# Fitting a nanobody to a helix-turn-helix domain

A protein surface that mixes oily and charged side chains poses a chemical problem: a binder must cover the nonpolar parts closely without stripping water from polar groups it cannot pair. Here that surface belongs to a helix-turn-helix domain-containing protein from Lactobacillales, and the binder is a nanobody. All structures and outcomes below come from computation, not experiment.

Target: MDVQKVQDNIKKVRTAKGVTQRALANYLGITEMSYSRLENQNERVDSIQLYKIAKFLNVDLDIFFNEKLTESVVYNLKIKPKKEGVS

Starting nanobody: QVQLVESGGGLVQAGGSLRLSCTASGYTLSGFFVAWYRQAPGKERELVAAIYRGDITLYADSVKGRFTISRDNTKNTVSLQMDSLKPEDTAVYYCNAVRGSASYPEDYIFWGQGTQVTVSS

Predicted structure:
């Protein structure tokens, strides 16, 4: 699997969950610009950052390596939005 | 207790081959995301190759077609076969193993001490 596809899958899941790049950057202890490069640069893959991103997004790392699993997660978030209330 | 031990580094002429091995004690690597990183003098450490679940592999573009990562669960070992070596591949190579997910509260992150690879022109 290409590194670019892994990065695309991260972006899809993050966006579908409504998580900002800033939120993940803060969690990782890096700048928002550095996080943006992590999602968009073809040759930058960090196993520790991948693991932490999965943990923050509350998904298993496996989904980033499987485009169909990623699309299933995104689809379910669009048709079953969480309505647990923020009261 | 848990240790990753790298081996197989050395001096080789350009065009030659080396095989690096990373062996774990204390834990089974089969469930880990295992990666080889390298760091040349004056450069940042970079990912070279990684293997997950035995058949999911990642390679840096600079090594695609030349390097092959593989796993031998009977020896609890992950190997990096390096062919067609270039002087630009000269670096210290580190083994890294990571396991954890939202389903497991504990994080397992391990590093080896590194093995030197030197490719002469």

Numbering runs sequentially along each chain, without an antibody scheme. Each mutant is built on, and compared with, the best design so far, called the incumbent.

## Binder positions 59 and 100

The Y59N mutant, altered in CDR2, scores level with the starting design. Neither settles into a reliable pose on the target, so there are no contacts to interpret, and the start remains the incumbent.

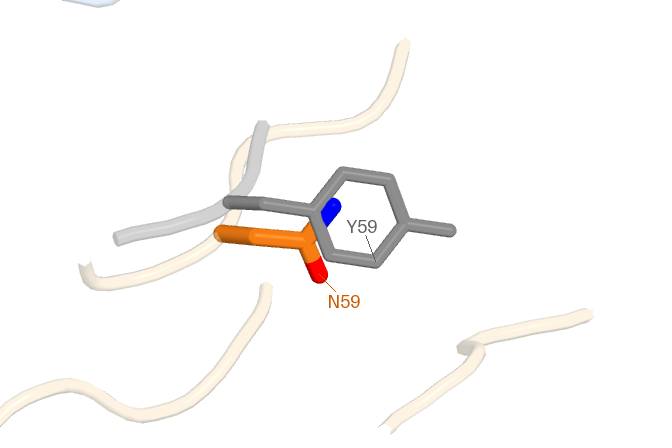
Y59N, with no target residue near enough to draw; close-ups show old side chains in gray, new ones in orange and target residues in blue. The close-ups each come from a single predicted structure, whose polar contacts are dashed; the text follows the consensus of the predictions, so the two can differ.

Y59H also performs about the same in silico. A smaller, more polar ring leaves the placement uncertain, and the change is dropped.

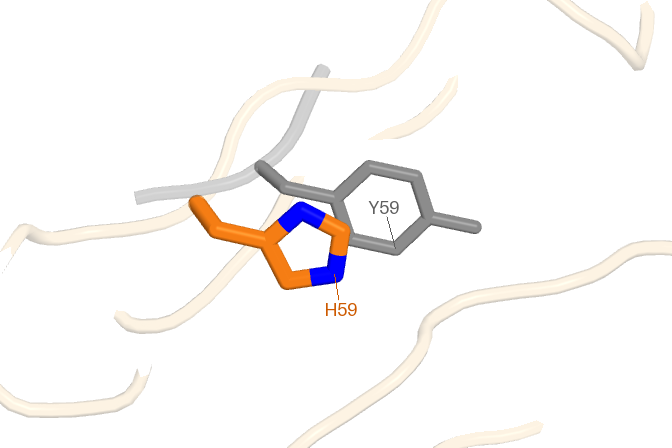
Y59H, with no target residue in drawing range.

Y59F together with G100Y, in CDR3, is superior by the score and becomes the incumbent. A definite pose now appears. Binder Y100 lies against target Y51, A54, K55 and V59, and its backbone hydrogen-bonds to that of target L61. Binder F59 makes a backbone hydrogen bond with target R44. A broad ring in place of glycine plausibly anchors the loop, although the two changes cannot be credited separately.

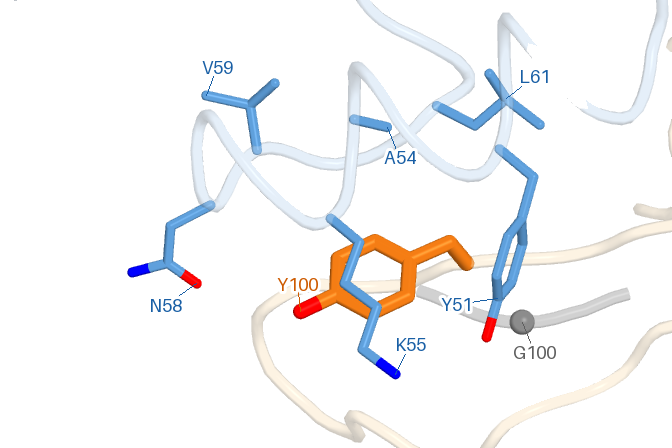
G100Y beside target Y51, A54, K55, N58, V59 and L61.

## CDR2 and the flank of CDR3

L58F, in CDR2, is expected to enhance affinity and is carried forward. The leucine rests on target V3 and F65; phenylalanine keeps both and reaches V6 too. The larger ring probably covers this nonpolar helical patch more fully.

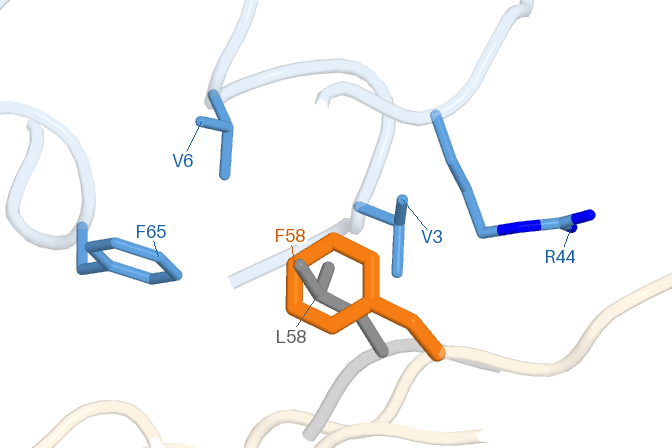
L58F with target V3, V6, R44 and F65.

G54T makes no appreciable difference to the score. Neither glycine nor threonine at this CDR2 position holds a lasting contact with the target, and the incumbent stays.

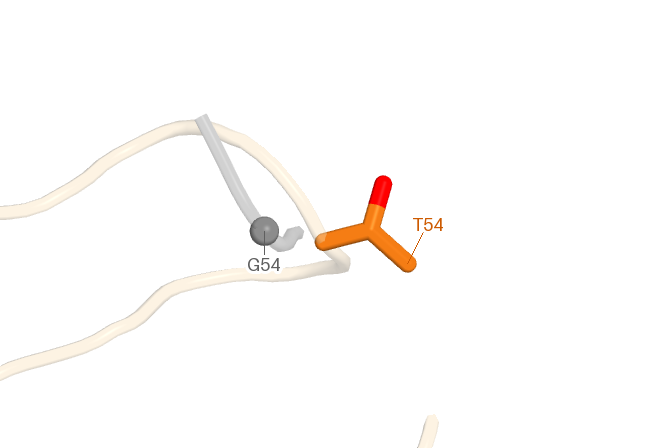
G54T, with no target residue close enough to show.

A mutant combining F58G with D107N, in CDR3, roughly ties the incumbent and is set aside. Binder position 58 gives up target V3, V6 and F65 and only grazes M1. Binder N107 leans on target Y51, without the aspartate's hydrogen bond to that residue or its salt bridge to target K55. Binder I109 gains contact with target I48, but the contacts do not explain why such losses cost so little.

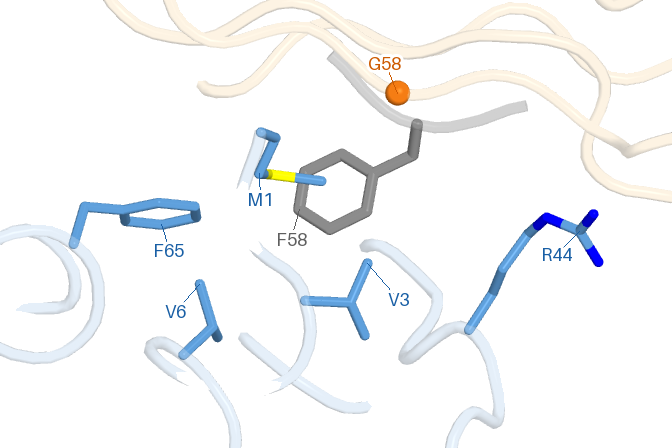
F58G with target M1, V3, V6, R44 and F65.

## The middle of CDR3 and the tip of CDR2

S103I underperforms in silico and is discarded. The serine just brushes target D60, whereas isoleucine presses on target loop residues N58 and V59, and binder D107 adds packing against target Y51. More contact is not always better: a branched, oily group may sit poorly beside this partly polar loop.

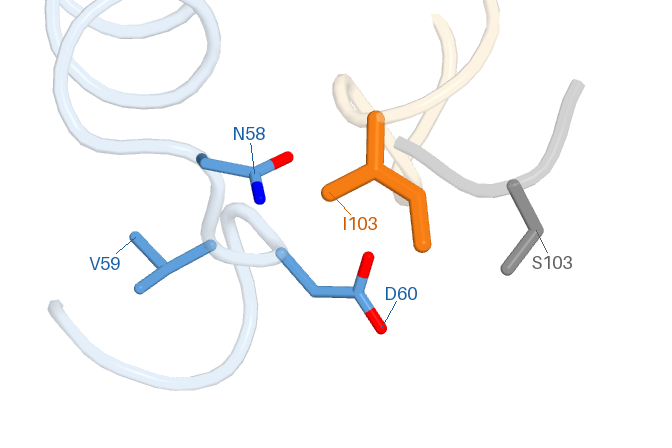
S103I near target N58, V59 and D60, with the old binder laid onto the new pose.

With Y52H and G54T, both in CDR2, the next mutant scores above the incumbent and replaces it. Like the tyrosine, binder H52 hydrogen-bonds to target D62 and sits against D62 and F65. Binder T54 lightly touches target F65. Since G54T alone was neutral, the histidine or the pairing probably matters, though the nearly unchanged contacts do not show why.

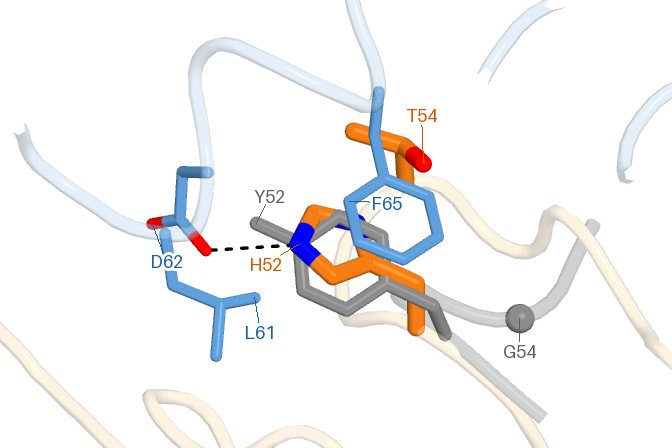
Y52H and G54T with target L61, D62 and F65.

## Along CDR3

D107S plus I109E leaves predicted affinity about where it was, so neither is kept. Binder S107 lies against target K55 but loses the salt bridge to it and the hydrogen bond to target Y51. Binder E109 rests on Y51, as isoleucine did.

Elsewhere, binder F33 reaches target L61, and binder Y37 contacts target I48 and bonds to its backbone. Binder N96 and V98 release target S47, and binder S101 loses its bond to target D60. These gains and losses may cancel.

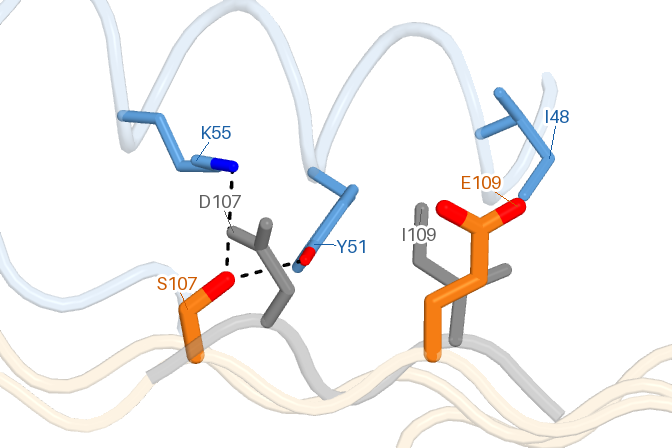
D107S and I109E with target I48, Y51 and K55.

The mutant carrying Y100R and S101A is inferior by the score and is not retained. Arginine keeps much of the tyrosine's packing and its backbone bond, and adds hydrogen bonds to target N58 and the V59 backbone. Alanine cannot make the serine's hydrogen bond to target D60.

Binder F33, I56 and F58 gain contact with target L61, M1 and V6, respectively, while binder V98 and A102 lose target S47 and N58. The missing ring, a positive charge near target K55, or the lost serine bond could each be responsible.

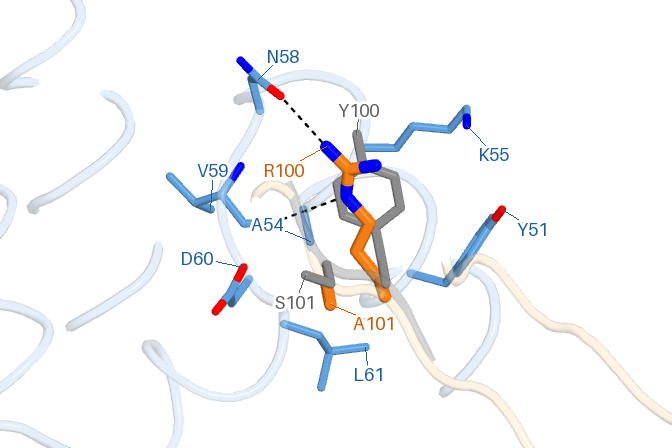
Y100R and S101A with target Y51, A54, K55, N58, V59, D60 and L61.

V98F scores far below the incumbent and is rejected. The binder's valine fits against target S47 and Y51 on a helix, but with phenylalanine the complex no longer has a dependable pose. The likely reason is that a large ring has no room there.

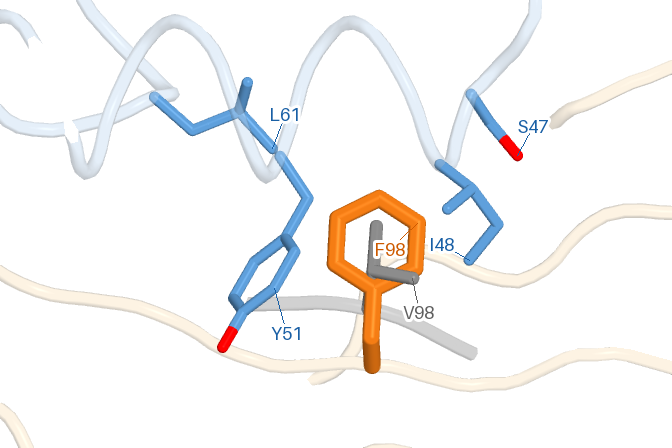
V98F with target S47, I48, Y51 and L61.

Pairing I56L, in CDR2, with Y100H is expected to reduce affinity, and the incumbent stands. Binder position 56 stays on target F65 while trading D2 for M1. Binder H100 retains target Y51, A54, K55 and the backbone bond to L61, but no longer reaches V59. The shorter ring may cover this patch less well, though the leucine could also contribute.

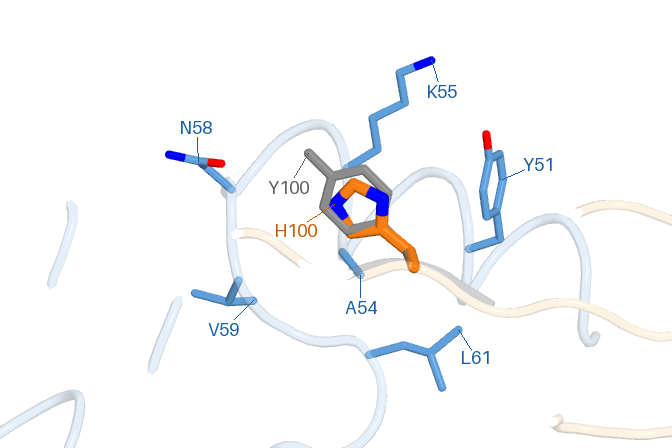
Y100H with target Y51, A54, K55, N58, V59 and L61.

## CDR1 and CDR2

F33Q, in CDR1, underperforms by a wide margin in silico and is dropped. Phenylalanine lies on target S47, L50 and F65, while glutamine offers only a hydrogen bond to S47. That target serine also loses its bonds to binder Y37 and N96 and its contact with binder V98. A polar amide apparently leaves the oily surface uncovered and disturbs its neighbors.

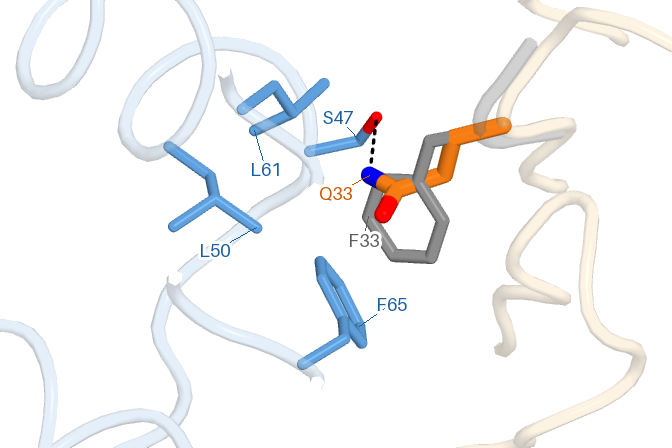
F33Q with target S47, L50, L61 and F65.

F59L is about even by the score and is not adopted. The backbone hydrogen bond to target R44 disappears, leaving the leucine without a stable partner, while binder I56 picks up target M1. That bond seems to contribute little.

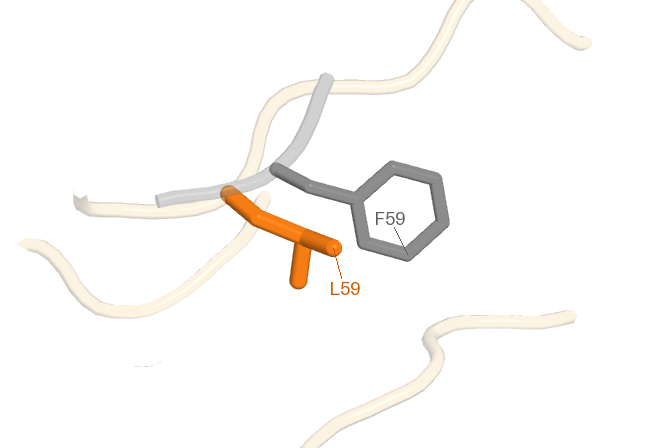
F59L, with no target residue near enough to appear.

F33L outperforms the incumbent in silico and takes its place. Leucine keeps target S47, L50 and F65 and adds L61, while binder I56 gains target M1 and V6. Set beside the glutamine result, this suggests that the position needs a nonpolar side chain, and that a smaller, branched one seats better than a flat ring.

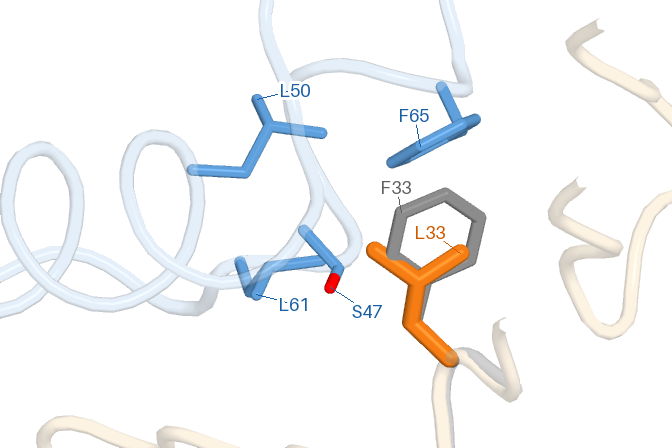
F33L with target S47, L50, L61 and F65.

T54F combined with F59Y scores below the incumbent, so both are discarded. Where threonine only skims target F65, binder F54 spreads across F65, N66 and L69. Binder Y59 loses the backbone bond to target R44 and hardly meets it. Binder Y100 gains a hydrogen bond to target N58, but binder I56 slips off target V6. The added bulk may shift CDR2, though neither change is tested alone here.

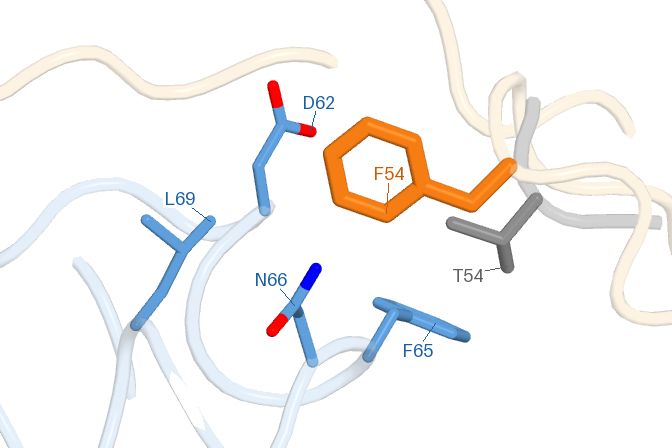
T54F with target D62, F65, N66 and L69.

## The whole interface

The best design carries F33L, Y52H, G54T, L58F, Y59F and G100Y. It scores far above the start, and its interface is predicted with confidence.

Final nanobody: QVQLVESGGGLVQAGGSLRLSCTASGYTLSGFLVAWYRQAPGKERELVAAIHRTDITFFADSVKGRFTISRDNTKNTVSLQMDSLKPEDTAVYYCNAVRYSASYPEDYIFWGQGTQVTVSS

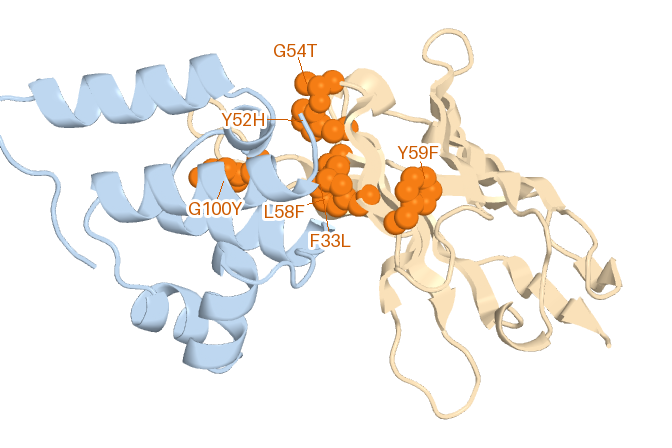
The final complex, with the target pale blue, the binder pale orange and side chains that differ from the start as orange spheres.

The predictions favor nonpolar cover for the target patch formed by V3, V6, L50, L61 and F65, supplied by binder L33, I56 and F58. Leucine does best among the residues tried at 33. Phenylalanine beats leucine at 58, although a double mutant tolerates its loss.

On the target helix bearing S47, Y51, A54 and K55, they favor a compact valine at binder position 98 and a tyrosine at 100, whose backbone pairs with target L61. Polar partners complete the modelled interface: binder Y37 and N96 bond to target S47, binder H52 and R53 engage target D62, and binder D61 pairs with target R44. Binder D107 bridges to target K55, but this interaction appears replaceable, as does phenylalanine at binder position 59.

The predictions argue most strongly against a polar amide at binder position 33 and a bulky ring at 98, and also against isoleucine at 103. Arginine or histidine at 100 and phenylalanine at 54 are suspect, though each was tried only alongside another change. Overall, they favor side chains matched to the local shape and polarity over those that merely touch more of the target.